Side-chain changes in a nanobody designed against a Rhodococcus SRPBCC protein

The starting design is a 118-residue nanobody that meets its target, an SRPBCC family protein from Rhodococcus, with all three complementarity-determining regions (CDRs). Every structure and outcome here is a computed prediction, and binding has not been measured.

Target sequence: MLTVHAEVRTPLDQKLVWGRIGDFFAIHRWHPDAEHTARDDSRNSVRCVALQGGGEAIEELINQTEQSYSYKMVGGSIPVCNYQATVAVARDGESGETVVSWDAEFDADGIPAEQARQLITGFYEGGLAAAVR

Starting binder sequence: EVQLVESGGGLVQPGGSLRLSCAASGYDVGLYFNGWYRQAPGKGREFVAAINIFGGTKYADSVKGRFTISRDNSKNTVYLQMNSLRAEDTAVYYCAARKHARSGEYYWGQGTQVTVSS

A model of the two together, with the target as the first chain:
């Protein structure tokens, strides 16, 4: 089981940032590597994310709050399995900054473990940088 | 420092084939968005093909079924296999790389000439 933690800090207001990224069905509006997101009519809370340059991630929402959502991958062309992740915003009580985080657990599927970790880390870091711009 | 060097261009008859190579340094082709673009004389640069970090590919409609983008991570090289070439494929071909498809710094090679002529 591999894990990835990525985070970014910003002086931007926590509610402003969550307004940008908190809609599970709208990741394409903020993530630079997402082209389009469609809701699956036949399955509760499932998104199909078309990726820039081809391929897709099919993901099911597990839980959502006003500050976070968690989801799992249920299909697509990403070379990982047993994938579960959480996107969250919080305020650092000492600095007053907004902390935006993305955490995952998964296994590599048909590729080396280090490569799988690097791919997920890169995807997360690119999205977090865009979210706080 | 990111550098991209194209090779494999040349003169070919209609219906022929060429394979372009883009040797990359300063980044890992497997962790970047990589693409091929082309520019005919007097025209703007147009998209040809792309390969993303997960191995997904996308093609311009004008080249689908004839061109194939691929990469070899061990050689840090991106390829464009061009089959069934036509006169309208004549252009300077550029490889390009970007950390993410719609963000980050865009890097370009110097280009390689492809000429399709009878």

Residues are numbered sequentially along each chain, not by an antibody scheme. In CDR1, binder L31 rests on the target's helical Q118 and L119, while binder F33 lies against target Q52 and G53. CDR2 hydrogen-bonds to the backbone of target Q52 to G54, sets F54 among hydrophobic side chains and extends K58 to target E35. In CDR3, binder H100 to S103 gather around the target's loop residues P32 and D33. Each step makes one change to the incumbent, the best design so far.

The first step is L31I in CDR1, and predicted binding is worse than that of the incumbent. Leucine lies against target Q118 and L119, whereas the isoleucine variant has no reliable pose. The two are equally large and similarly hydrophobic, so isoleucine's branch near the backbone may simply suit this helix surface less well.

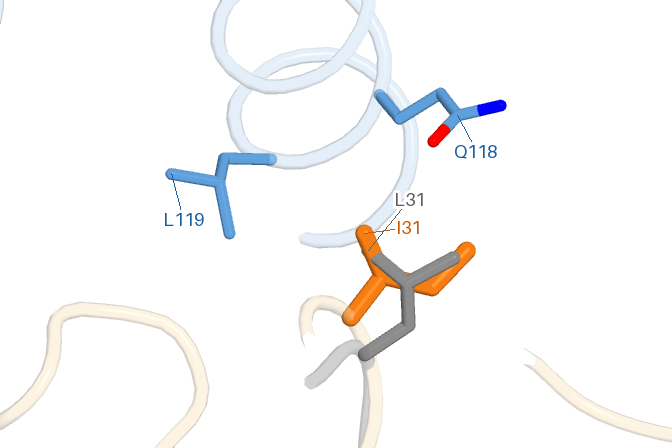
L31I beside target Q118 and L119, with the old side chain gray, the new one orange and target residues blue. In every panel, a dashed line is a polar contact in that particular model; the description keeps to bonds found in a majority of the models.

The A101K variant, changed in CDR3, is predicted to lose much of its affinity. Binder A101 touches target Q52 and hydrogen-bonds through its backbone to target D33. With lysine, the binder cannot be placed with confidence. A backbone held so close to the target may leave little room for a long, charged side chain, even with an aspartate nearby.

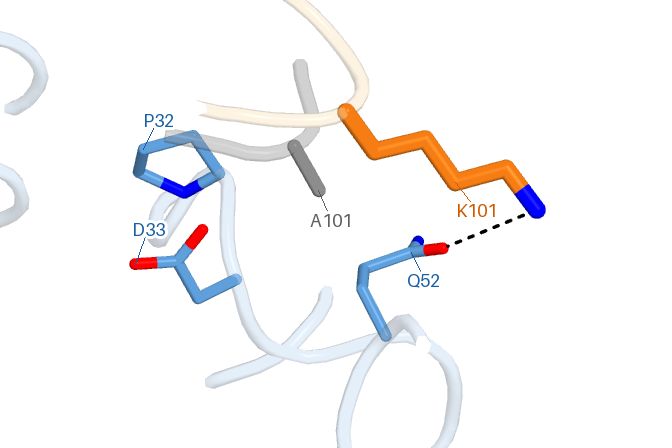
A101K with target P32, D33 and Q52.

After F54M in CDR2, the binder is expected to hold the target more loosely than the incumbent does. Phenylalanine sits among target L51, I78, L119 and F123, and the methionine variant's pose is uncertain. Methionine is hydrophobic too, but its flexible chain probably fills this patch less well than a flat, rigid ring.

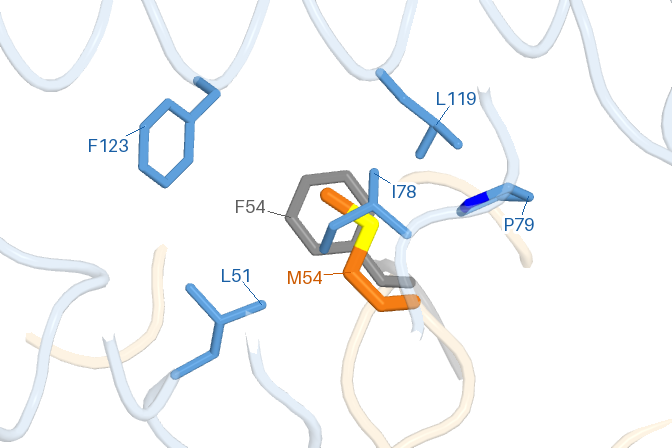
F54M among target L51, I78, P79, L119 and F123.

The likely effect of L31F is that binding gets much stronger. Phenylalanine keeps leucine's contacts with target Q118 and L119 and also reaches Q115, one helical turn away. Elsewhere, binder F54 gains a contact with target P79. The broader ring plausibly covers more of the helix, including the nonpolar stems of the glutamines. The L31F design becomes the incumbent.

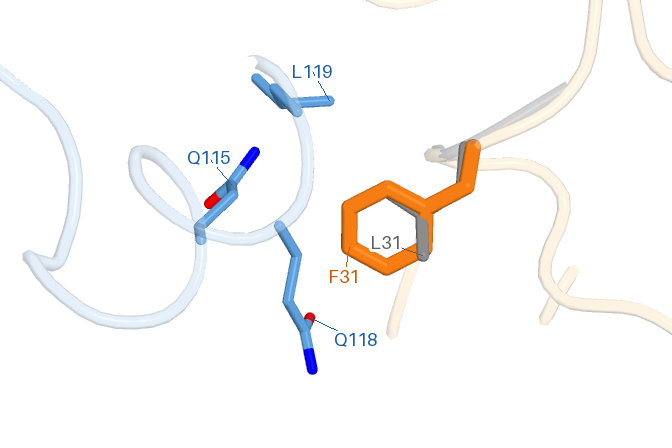
L31F against target Q115, Q118 and L119.

Under G56Q in CDR2, modelled binding is severely impaired. Binder G56 only grazes target G53, G54 and G55, and with glutamine no dependable pose emerges. Light contact need not mean spare room. Glycine may let the two backbones approach closely, or allow a turn that other residues adopt less easily.

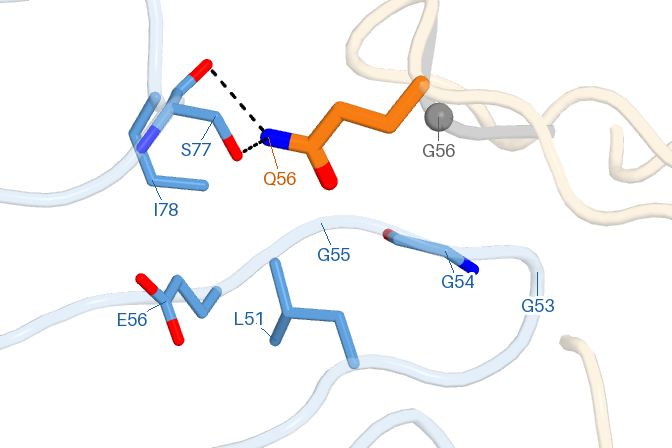
G56Q near target L51, G53 to E56, S77 and I78.

Predicted binding after A50Y, also in CDR2, is far worse than the incumbent's. Alanine just brushes target G53, and the tyrosine variant has no trustworthy placement. A large ring here could crowd that target loop or displace the neighboring binder residues that hold it.

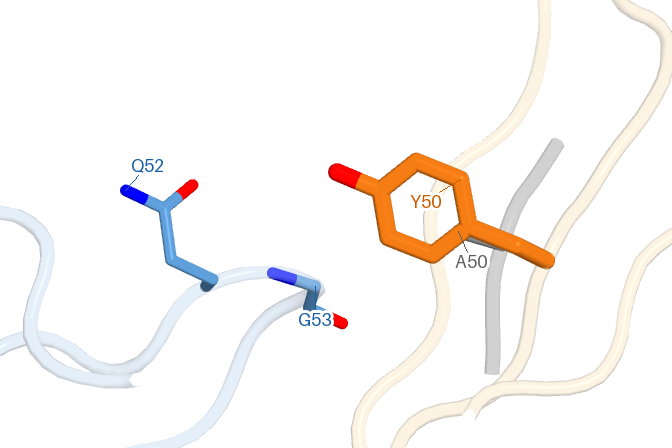
A50Y beside target Q52 and G53.

The S103T variant, changed in CDR3, is expected to lose affinity. Serine rests against target P32, and so does threonine, which keeps the hydroxyl and adds a methyl group. The contacts do not explain the loss.

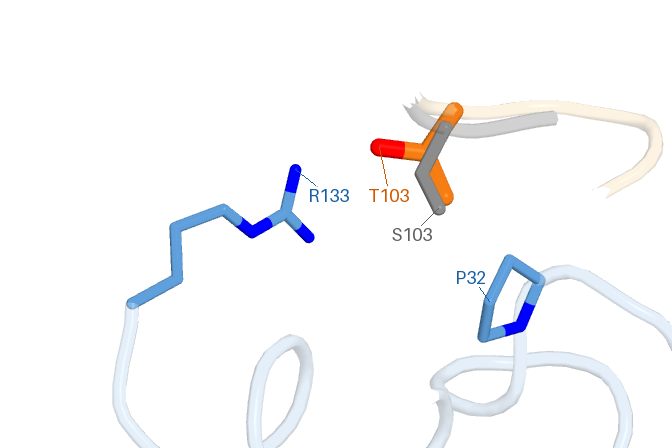
S103T with target P32 and R133.

After F31D, the binder is predicted to hold the target much more loosely than the incumbent does. Where phenylalanine covers target Q115, Q118 and L119, aspartate only skims Q118. Binder S103 also loses its contact with target P32. A short, charged side chain seems a poor match for a surface that takes a broad hydrophobic ring.

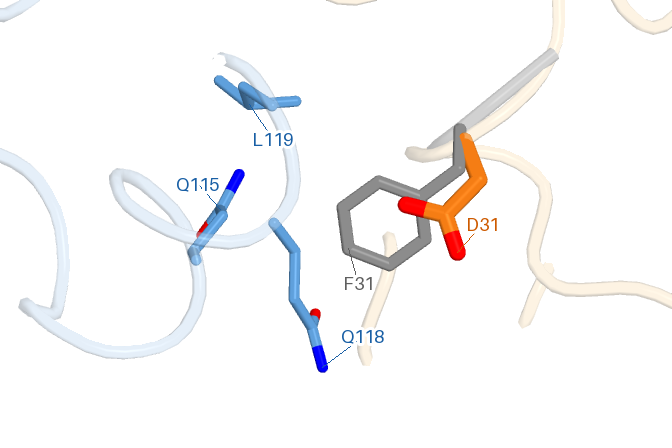
F31D against target Q115, Q118 and L119.

The likely effect of A101L is that binding gets far weaker. Alanine's contact with target Q52 and backbone bond to target D33 give way to an uncertain pose. Leucine is uncharged, so lysine's charge is unlikely to be the whole difficulty at this position. Bulk is the feature they share.

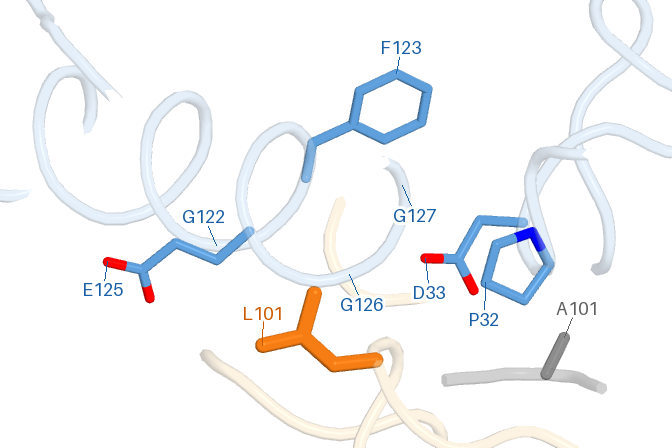
A101L laid onto the incumbent's pose, near target P32, D33, G122, F123 and E125 to G127.

Under A101N, predicted binding is greatly impaired. Asparagine could in principle offer hydrogen bonds to target D33 or Q52, alanine's partners, yet the variant finds no convincing pose. Even a modest polar side chain appears too large here.

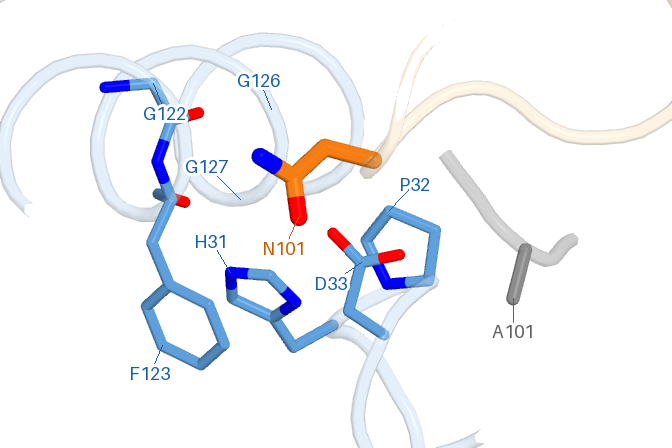
A101N laid onto the incumbent's pose, near target H31 to D33, G122, F123, G126 and G127.

Computed binding after A101I is much worse than that of the incumbent. Again the arrangement against target D33 and Q52 cannot be confidently recovered. Charged, polar and hydrophobic replacements all fare badly, and all are larger than alanine, which points to a limit on space.

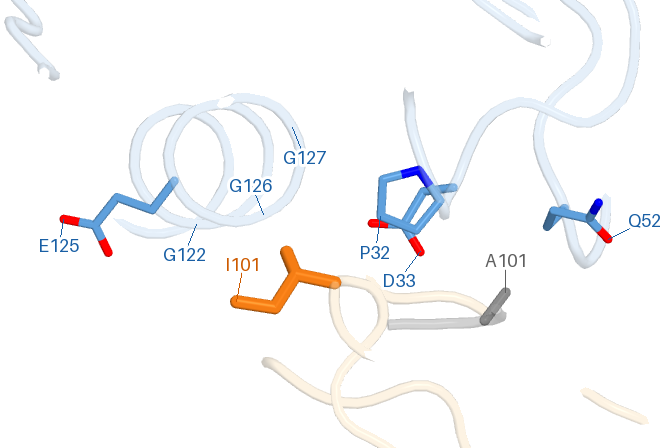
A101I laid onto the incumbent's pose, near target P32, D33, Q52, G122 and E125 to G127.

The F54Y variant is predicted to lose a great deal of affinity. In the incumbent, phenylalanine contacts target L51, I78, P79, L119 and F123, but with tyrosine the pose is unreliable. The only addition is a hydroxyl, which may not fit or may be buried without a hydrogen-bonding partner. An aromatic ring alone is evidently not enough.

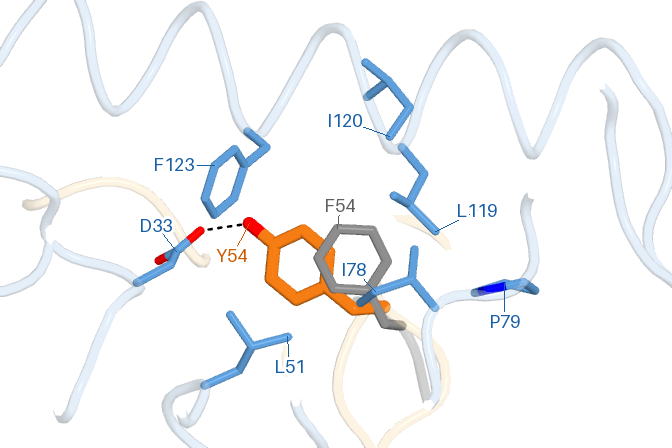
F54Y among target D33, L51, I78, P79, L119, I120 and F123.

After N52D in CDR2, the binder is expected to grip the target far more loosely than the incumbent does. Binder N52 lies against target G53 and hydrogen-bonds to the backbone of target Q52 and G54, while the aspartate variant has no well-defined pose. Aspartate has nearly the same shape, but it cannot donate a side-chain hydrogen bond, and its negative charge would probably be unwelcome near backbone carbonyls.

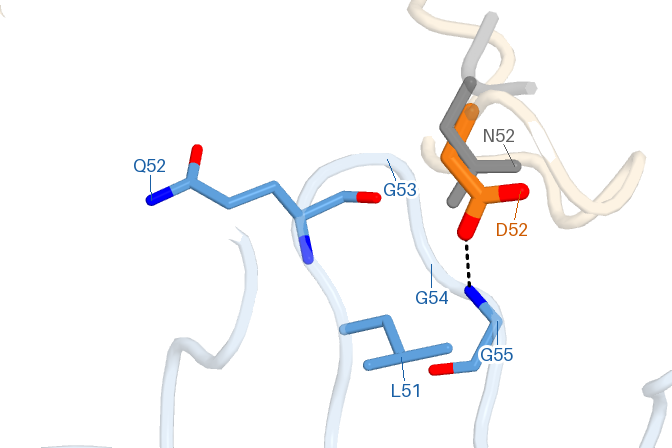
N52D beside target L51 to G55.

The likely effect of K58N is that binding gets much weaker. Binder K58 forms a salt bridge with target E35 and lies along target G53. With asparagine, the binder's position is in doubt. A shorter, neutral side chain cannot make that salt bridge, which may account for the loss.

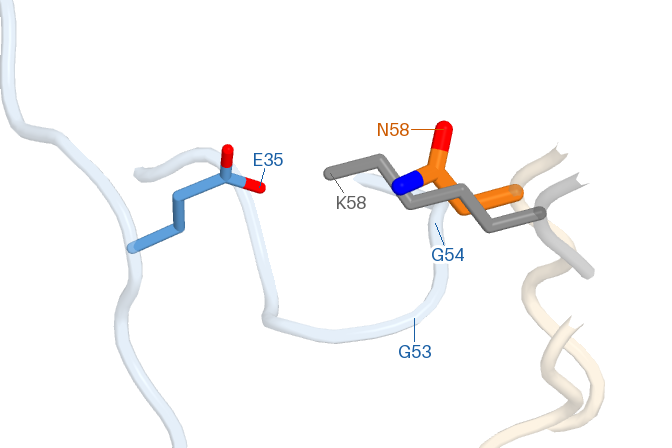
K58N with target E35, G53 and G54.

Under I53H in CDR2, predicted binding is improved. Isoleucine packs against target L119, whereas histidine only lightly touches L119 and D33. A more polar residue may be comfortable near the aspartate, but these faint contacts do not explain the gain. The design carrying both L31F and I53H becomes the incumbent.

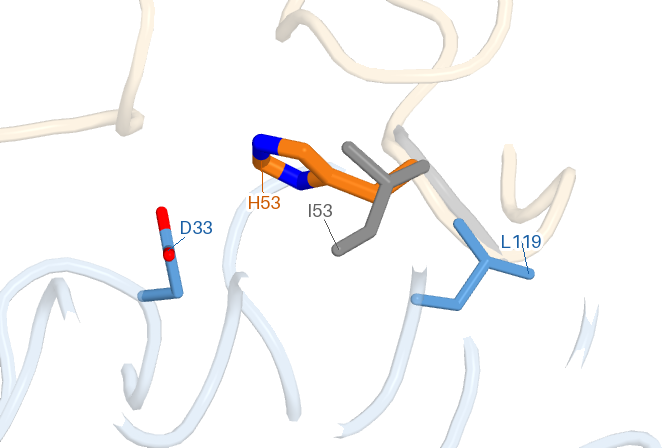
I53H with target D33 and L119.

Predicted binding after F54V is far worse than the incumbent's. Phenylalanine spans target L51, I78, P79, L119 and F123, and the valine variant settles into no credible pose. Valine is probably too short to bridge these residues. Together with methionine and tyrosine, it suggests that this patch selects for size and shape as well as hydrophobicity.

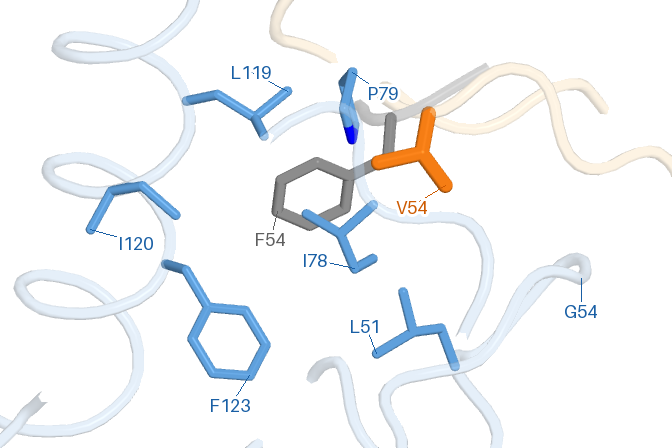
F54V among target L51, G54, I78, P79, L119, I120 and F123.

The best design overall carries L31F and I53H. It is predicted to bind far better than the starting design, and its interface is modelled with confidence.

Final binder sequence: EVQLVESGGGLVQPGGSLRLSCAASGYDVGFYFNGWYRQAPGKGREFVAAINHFGGTKYADSVKGRFTISRDNSKNTVYLQMNSLRAEDTAVYYCAARKHARSGEYYWGQGTQVTVSS

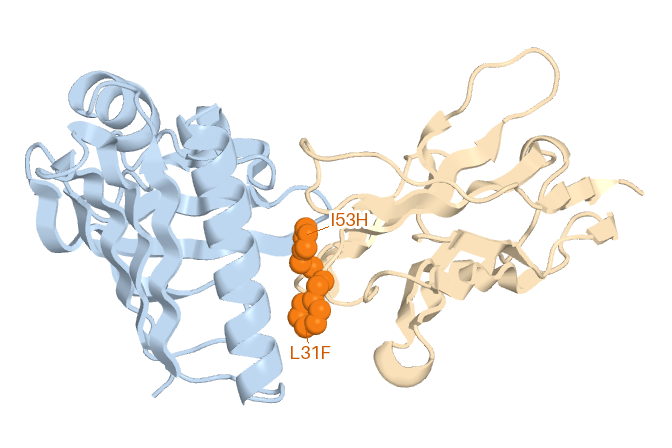
The final complex, with the target pale blue, the binder pale orange and the side chains that differ from the start as orange spheres.

Against this target, the predictions favor two phenylalanines in the binder: F31 over the helix at target Q115, Q118 and L119, and F54 in the hydrophobic patch of target L51, I78, P79, L119 and F123. They disfavor isoleucine or aspartate at the first, and methionine, tyrosine or valine at the second. Between them, binder position 53 does better with histidine than with isoleucine, for reasons that remain unclear.

Along target Q52 to G54, the predictions favor the neutral amide of binder N52, backed by F33 and the backbone bond from T57, with the long, positive K58 reaching target E35. Binder H100 to S103 hold target P32 and D33, with serine preferred to threonine at 103. Where the chains come close, the predictions favor keeping binder A50, G56 and A101 small, and avoiding added bulk whatever its chemistry.